# Side-chain replacements in a nanobody designed against an AlpA family regulator

The starting design was a 122-residue nanobody (VHH) modelled against an AlpA family phage regulatory protein from Aromatoleum aromaticum.

Target sequence: MSSSATTHAIELGTVKDVAAILTIHEKTVWRWMREDDTFPRQIRLSSACSRWDLNAVRAWIAGRVEVQQ

Starting nanobody: QVQLVESGGGSVQAGGSLRLSCAASGSLSGIKVLGWYRQAPGKQRELVAAIIGRSETDYADFVKGRFTISRDNAKNTVYLQMNSLKPEDTAVYYCKALKLVGSSPSDLEPYWGQGTQVTVSS

Predicted starting complex, target first:
Amino acid sequence: MSSSATTHAIELGTVKDVAAILTIHEKTVWRWMREDDTFPRQIRLSSACSRWDLNAVRAWIAGRVEVQQ
Amino acid sequence: QVQLVESGGGSVQAGGSLRLSCAASGSLSGIKVLGWYRQAPGKQRELVAAIIGRSETDYADFVKGRFTISRDNAKNTVYLQMNSLKPEDTAVYYCKALKLVGSSPSDLEPYWGQGTQVTVSS
Repeated sequence: MSSSATTHAIELGTVKDVAAILTIHEKTVWRWMREDDTFPRQIRLSSACSRWDLNAVRAWIAGRVEVQQ
Repeated sequence: QVQLVESGGGSVQAGGSLRLSCAASGSLSGIKVLGWYRQAPGKQRELVAAIIGRSETDYADFVKGRFTISRDNAKNTVYLQMNSLKPEDTAVYYCKALKLVGSSPSDLEPYWGQGTQVTVSS
């Protein structure tokens, strides 16, 4: 039933992975998440474990100009 | 503050190839995205392919492996190798740089080149 859902690998990463993709400090990832409602939200897997959809991070920065106020 | 000059566009038959170049100059520190977008008549400008940060890439779904983005850091130039071209790829192709000029997401400034026409005839 769900086996035909394709597809596109969900790629979860840590704050370190987000920081590396965007070439910013880890603390800046947290600050941008607070400052900008369009920035990809963390996925809390537990109280001590947060992840981001790294494809969403790439899409967000690549489309930044489209998100105008 | 950032200048982008595209070249390499032109006319080609379906199935053909073109290689686009975008030379960047000016104040290049802080660039987070350098990539290619396109706009066909009557349509919105859309992502084709981008290099994010040092080496991460993002490709639009319609590319399907036909195009490859690459960069020559020594020349501050990004390339789009376009293979297996189709008539629906006909558009003006724009180079874009997104530069962080401050510390917040609102300080991401876009810079665009003048565009280069790609025309694919059947």

Residues are numbered sequentially along each chain, without an antibody numbering scheme. All structures and effects on binding came from computational prediction, and none was measured.

The nanobody lay across the target helix spanning R58 to E66. Its framework residues Y37, L47 and W112 met target A62 and V65, while V33 (CDR1), I52 (CDR2) and L98 (CDR3) gathered around target I61. At one edge, binder K32 hydrogen-bonded to target T23, and binder E56 formed a salt bridge with target R58. At another, CDR3 reached the helix carrying target W32. Replacements, all in the nanobody, were made in the best design so far, and each mutant was compared with that design.

## CDR3 and the surrounding loops

In V33H+G53K+S103P+P110R, the original V33 had rested on target I61 and A62, and G53 had grazed target I21 and T23. The S103 backbone had hydrogen-bonded to target R31 and W32, while P110 had no lasting contact. The mutant ranked far lower and could not be placed reliably on the target. Proline lacks a backbone NH, and the other replacements added polar bulk, but no single cause could be identified.

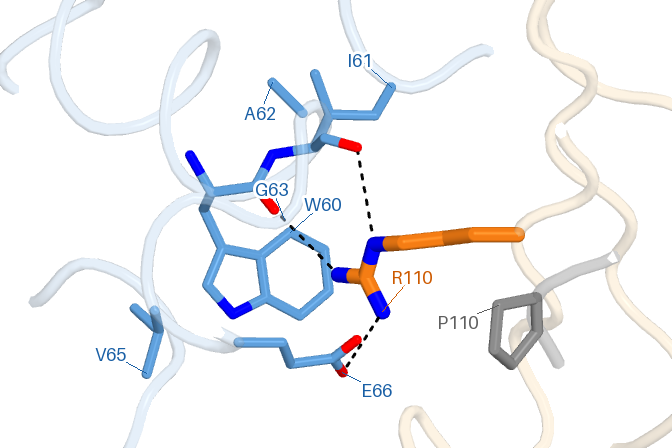
P110R near target A62, V65 and E66, with the old side chain gray, the new one orange and target residues blue. Each close-up shows one of several predicted models, with close polar atoms joined by dashes; some don't hold up in repeat predictions, and the text doesn't count them.

P105W replaced a CDR3 proline that lay against target W32, D36 and W60 and hydrogen-bonded through its backbone to target R64. Predicted affinity fell sharply. The nanobody adopted a different pose, with W105 against target H8, N55, R58 and A59. The large indole probably could not fit the proline's site, and the loop may also have missed the ring's rigidity.

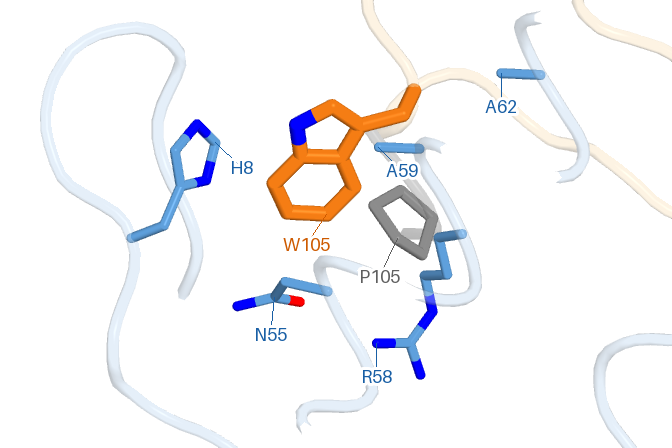
P105W with target H8, N55, R58 and A59.

S104T altered the neighboring serine, which only brushed target R31, W32 and E35. Computed binding went down. T104 still skimmed target W32 and E35, but binder L108 lost its contact with that tryptophan. Branching close to the backbone may have disturbed the loop's shape.

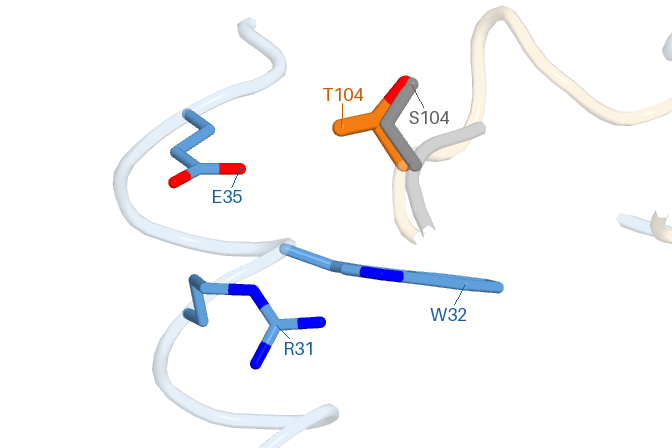
S104T beside target R31, W32 and E35.

L98G removed a CDR3 side chain that rested on target I61. This mutant scored far below the starting design. G98 made only glancing contact with target V65, and binder L108 again left target W32. New contacts from binder K32 to target I61 and from binder K96 to the target V65 backbone evidently did not compensate. Glycine probably left a hydrophobic gap and loosened the loop.

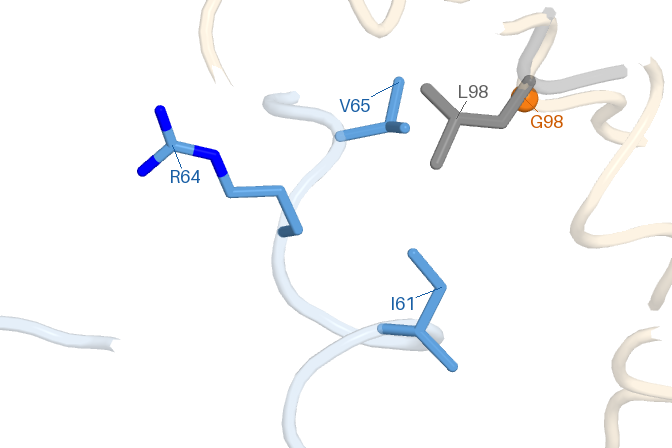
L98G with target I61, R64 and V65.

## CDR2 and the target R58 edge

I52L+T57I+S103I+P110S involved both CDR2 and CDR3. I52 had lain against target R58 and I61, T57 had grazed target R58, S103 had made backbone bonds to target R31 and W32, and P110 had been free. Predicted affinity was essentially unchanged, and the starting design was retained. L52 and I103 preserved the earlier contacts, I57 and S110 made no lasting ones, and binder S104 gained a hydrogen bond to target E35. Position 103 bonded through its main chain, which may explain why isoleucine could substitute.

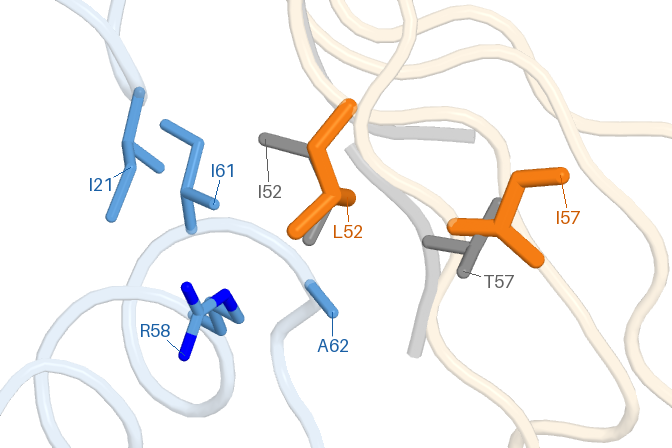
I52L+T57I near target I21, R58 and I61.

E56D shortened the CDR2 glutamate that touched target I21 and R58 and formed the salt bridge with the arginine. The mutant ranked higher and became the best design so far. D56 gave up target I21 but kept both its packing and its salt bridge with target R58. The shorter acid may have made the same charge pair at a smaller cost in flexibility.

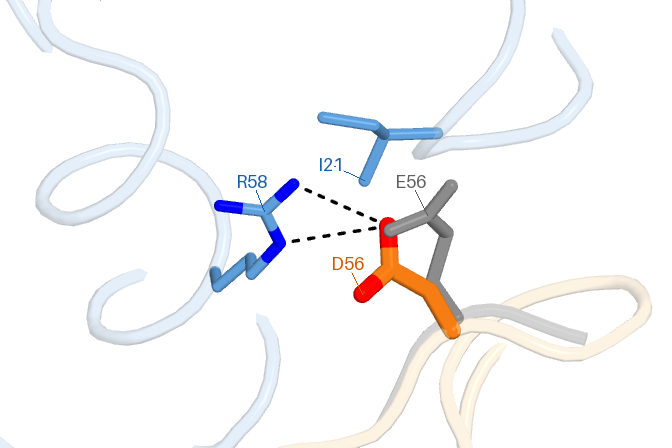
E56D with target I21 and R58.

I52K+D56E+S103V+P105S changed the isoleucine against target R58 and I61, the aspartate paired with target R58, the serine bonded to target R31 and W32, and the proline against target W32, D36 and W60. Computed binding went down steeply, and no dependable pose emerged. Lysine would put a positive charge beside a target arginine and a hydrophobic patch, and serine would relax the CDR3 turn. Either could have contributed, as could the return to glutamate.

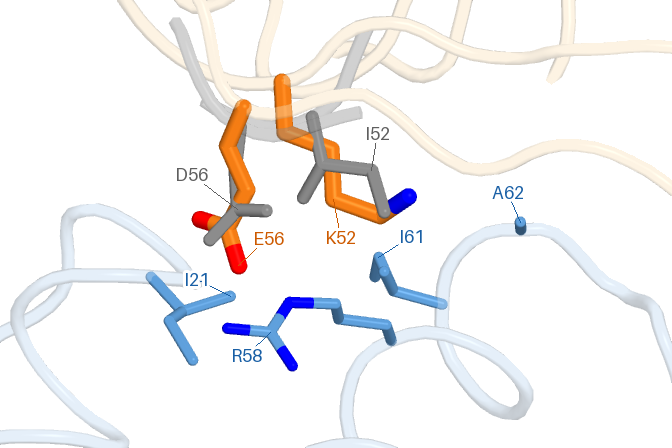
I52K+D56E near target I21, R58 and I61.

## CDR3 and the target surface around V65

K96T+K99R+V101T+P110S changed CDR3 positions that had little contact: K96 grazed target A62, and the others had no steady partner. Predicted affinity rose, and all four replacements were carried forward with D56. T96 and S110 both lay against target V65, and S110 hydrogen-bonded to its backbone, while R99 and T101 stayed free. Binder V33 and Y37 also reached target V65, and Y37 gained a hydrogen bond to target E66. Binder L47 and D58 lost their packing and salt bridge, respectively, with target R64. Smaller or hydroxyl-bearing residues plausibly let this face close around the valine, though no replacement was isolated.

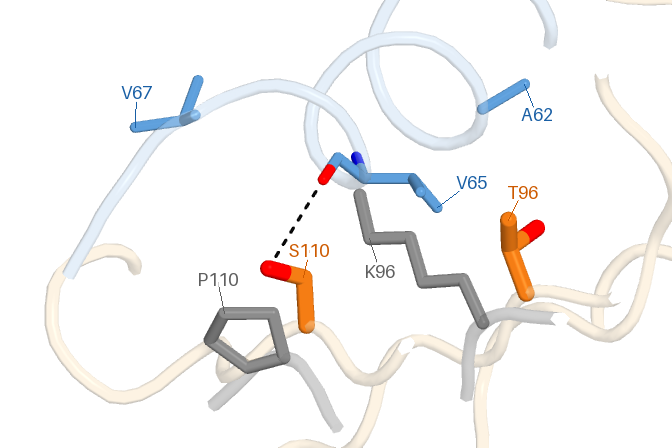
K96T+P110S with target A62, V65 and V67.

## The hydrophobic center and its rim

L100P replaced a CDR3 leucine in contact with target W32. The mutant scored far below the best design so far and had no well-defined placement. Proline probably both withdrew hydrophobic cover from the tryptophan and imposed an unsuitable backbone geometry.

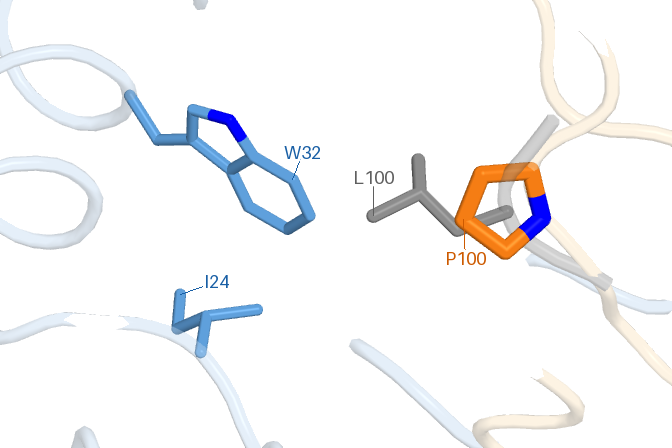
L100P near target I24 and W32.

K32I exchanged the CDR1 lysine that hydrogen-bonded to the backbone of target L22 and T23 and to the T23 side chain. Predicted affinity was much lower. I32 rested on target L22 and I61 instead, and binder L108 lost contact with target W60. Hydrophobic contact apparently could not stand in for an amine donating hydrogen bonds where the target helix gave way to a loop.

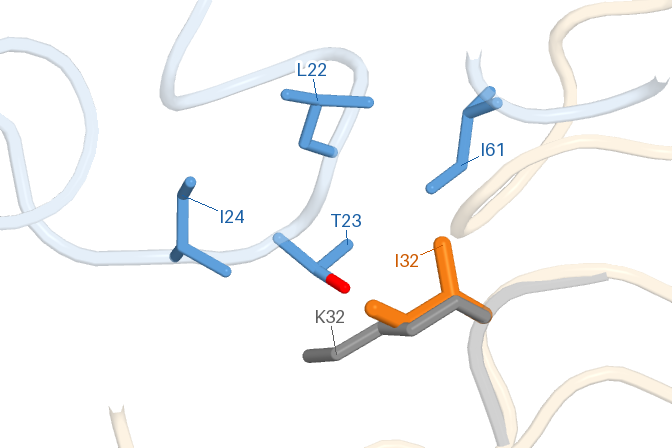
K32I with target L22, T23 and I61.

In I52A+L98I+S103E+L108F, I52 had touched target I21, R58 and I61, and L98 had touched target I61, R64 and V65. S103 had bonded to target R31 and W32, and L108 had contacted target W32, W60, I61 and R64. Computed binding went down substantially. A52 merely skimmed target I21, whereas I98 and F108 kept their predecessors' partners and E103 added a salt bridge to target R31. Elsewhere, binder K32 lost its bond to the target T23 side chain, binder V33 left target V65, and binder Y37 lost its bond to target E66. Truncation at 52 and reshaped central side chains may together have unsettled the fit.

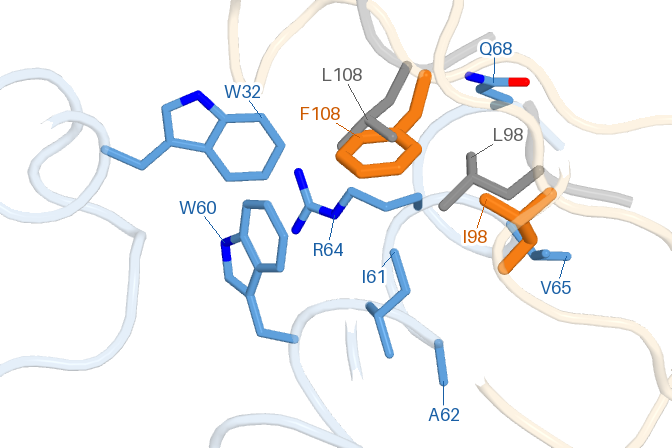
L98I+L108F with target W32, W60, I61, R64 and V65.

L98G was tested again in the current background, where the leucine touched target I61, R64 and V65. It ranked lower. G98 only brushed target V65, binder Y37 lost target V65 and E66, and binder L108 lost target W32. Binder L47 and D58 picked up contacts along the same target helix as V65, but these apparently did not offset the missing leucine.

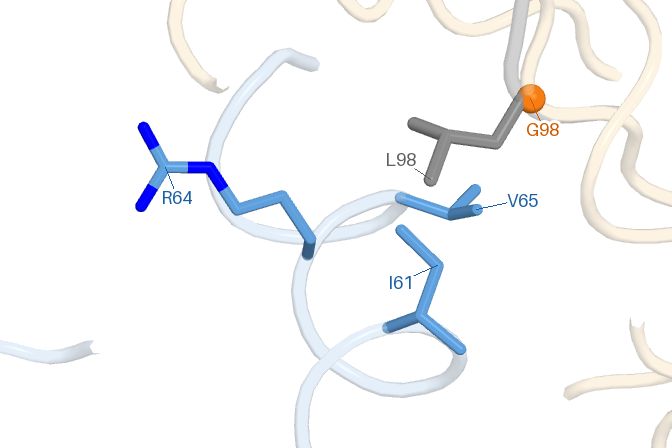
L98G beside target I61, R64 and V65.

L98H put an imidazole in place of the same leucine against target I61, R64 and V65. Predicted affinity fell steeply, and the complex could not be modelled with confidence. A flat, polar ring probably suited this largely aliphatic surface poorly. Together with the glycine mutants, this suggested a need for nonpolar bulk.

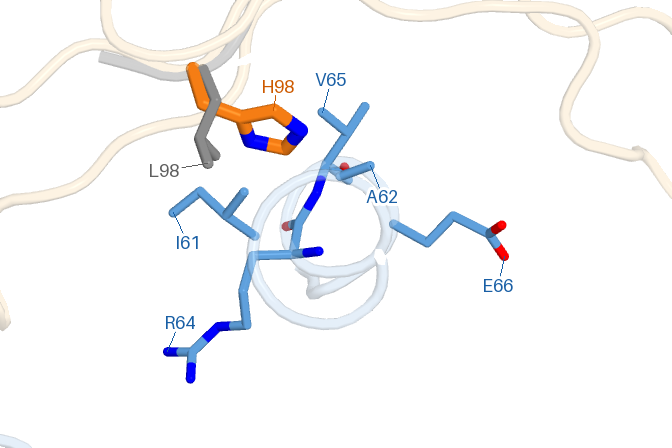
L98H near target I61, A62, R64 and V65.

I52L, now on its own, changed the isoleucine touching target I21, R58 and I61. The mutant scored about level with the best design so far and was not adopted. L52 lost target I21 but retained R58 and I61, suggesting that hydrophobic volume mattered more here than the position of the branch.

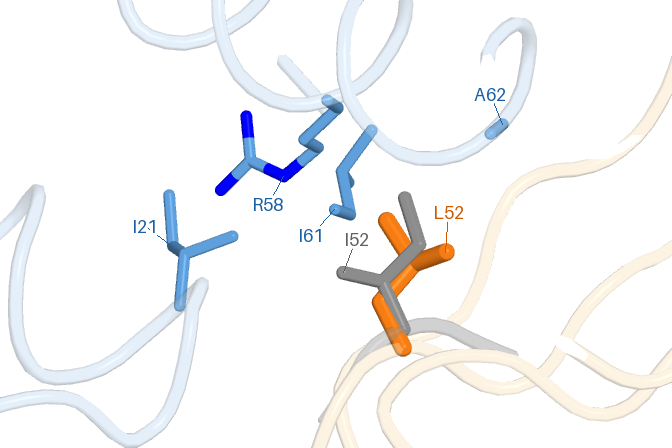
I52L with target I21, R58 and I61.

## The flanks of the target R58 to E66 helix

I31V+D56E+T96K+S110P combined a change at the noncontacting CDR1 residue I31 with three reversions. D56 had paired with target R58, while T96 and S110 had met target V65. Computed binding went down. V31 stayed free, E56 kept the salt bridge, and K96 hydrogen-bonded to the target R64 backbone. P110 made no lasting contact, and binder V33 and Y37 lost target V65, with Y37 also losing its bond to target E66. Because R99 and T101 remained, they seemed insufficient to sustain the earlier gain.

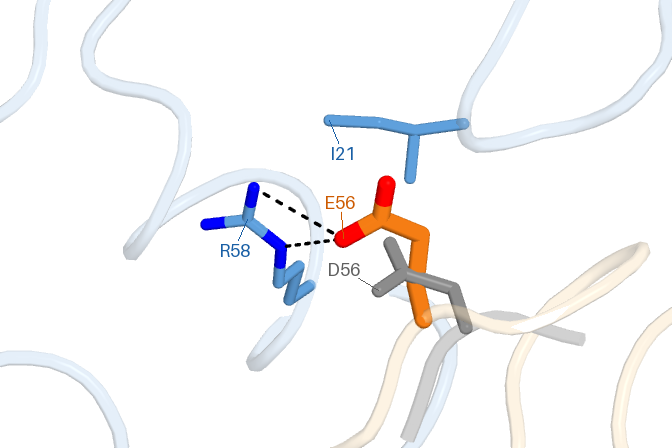
D56E with target I21 and R58.

In A50S+T96S+S103T+P105L, A50 of CDR2 had grazed target A62, T96 had touched target V65, and S103 had bonded to target R31 and W32. P105 had contacted target W32, D36 and R64. The mutant ranked much lower. It bound in a different modelled orientation, with S50 at target T23, L105 against target N55, R58 and A59, and S96 and T103 without steady partners. The resemblance to P105W pointed to loss of the proline, without isolating it.

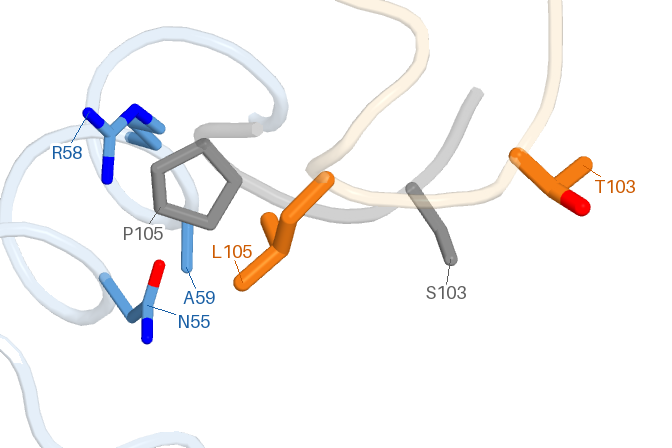
S103T+P105L with target N55, R58 and A59.

G53I added a side chain to the CDR2 glycine that skimmed target I21 and T23. Predicted affinity was far lower. I53 lay against target R64 instead, and binder contacts from K32 to target T23, V33 to target V65 and Y37 to target E66 were lost. The site probably lacked room for a large side chain, forcing the nanobody to shift.

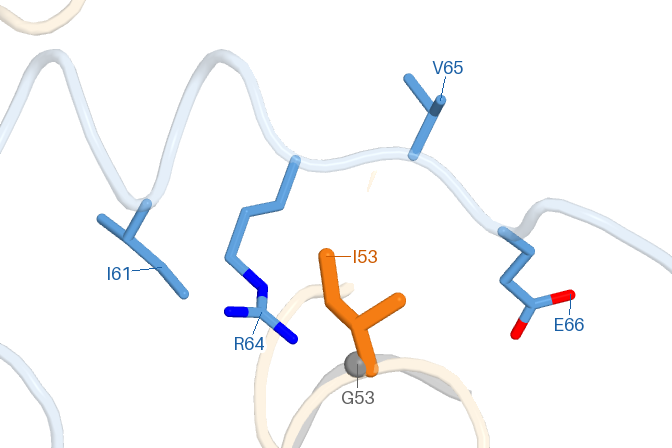
G53I with target I61, R64 and V65.

G30N+I31T+D56E+T96K changed two CDR1 residues without steady contacts, the aspartate paired with target R58 and the threonine against target V65. This mutant scored far below the best design so far. N30 and T31 stayed free, E56 kept the salt bridge, and K96 only grazed target A62. Binder V33 lost target V65, and binder Y37 lost target E66, as in the earlier mutant that restored K96. The contacts did not explain why this decline was larger.

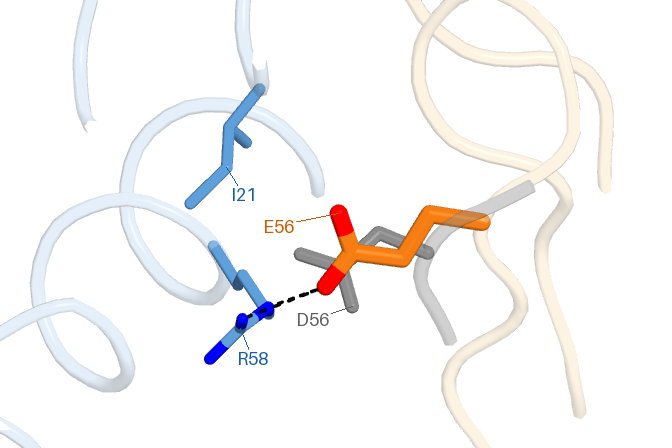
D56E beside target I21 and R58.

## What the target favored

The best design overall was E56D+K96T+K99R+V101T+P110S. It ranked far higher than the starting design, and its interface was predicted with confidence.

Final nanobody: QVQLVESGGGSVQAGGSLRLSCAASGSLSGIKVLGWYRQAPGKQRELVAAIIGRSDTDYADFVKGRFTISRDNAKNTVYLQMNSLKPEDTAVYYCTALRLTGSSPSDLESYWGQGTQVTVSS

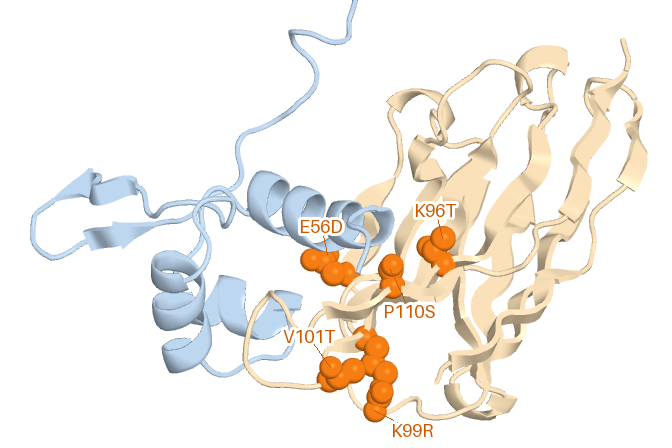
The final complex, with the target pale blue, the nanobody pale orange and side chains differing from the start shown as orange spheres.

The predictions favored aliphatic cover over target I61, V65 and W32, supplied by binder V33, L98, L100 and L108, with isoleucine or leucine at binder position 52. Around this center, they favored a lysine at binder position 32 to bond with target L22 and T23, and aspartate over glutamate at 56 to pair with target R58. Binder T96 and S110, introduced together, accompanied a closer fit around target V65 and a hydrogen bond from binder Y37 to target E66.

Loop shape also appeared to matter, with binder G53, S104 and P105 best left in place. The predictions disfavored bulk at binder positions 53 and 105, glycine or histidine at 98, proline at 100, and trading the polar contacts of binder K32 for hydrophobic ones.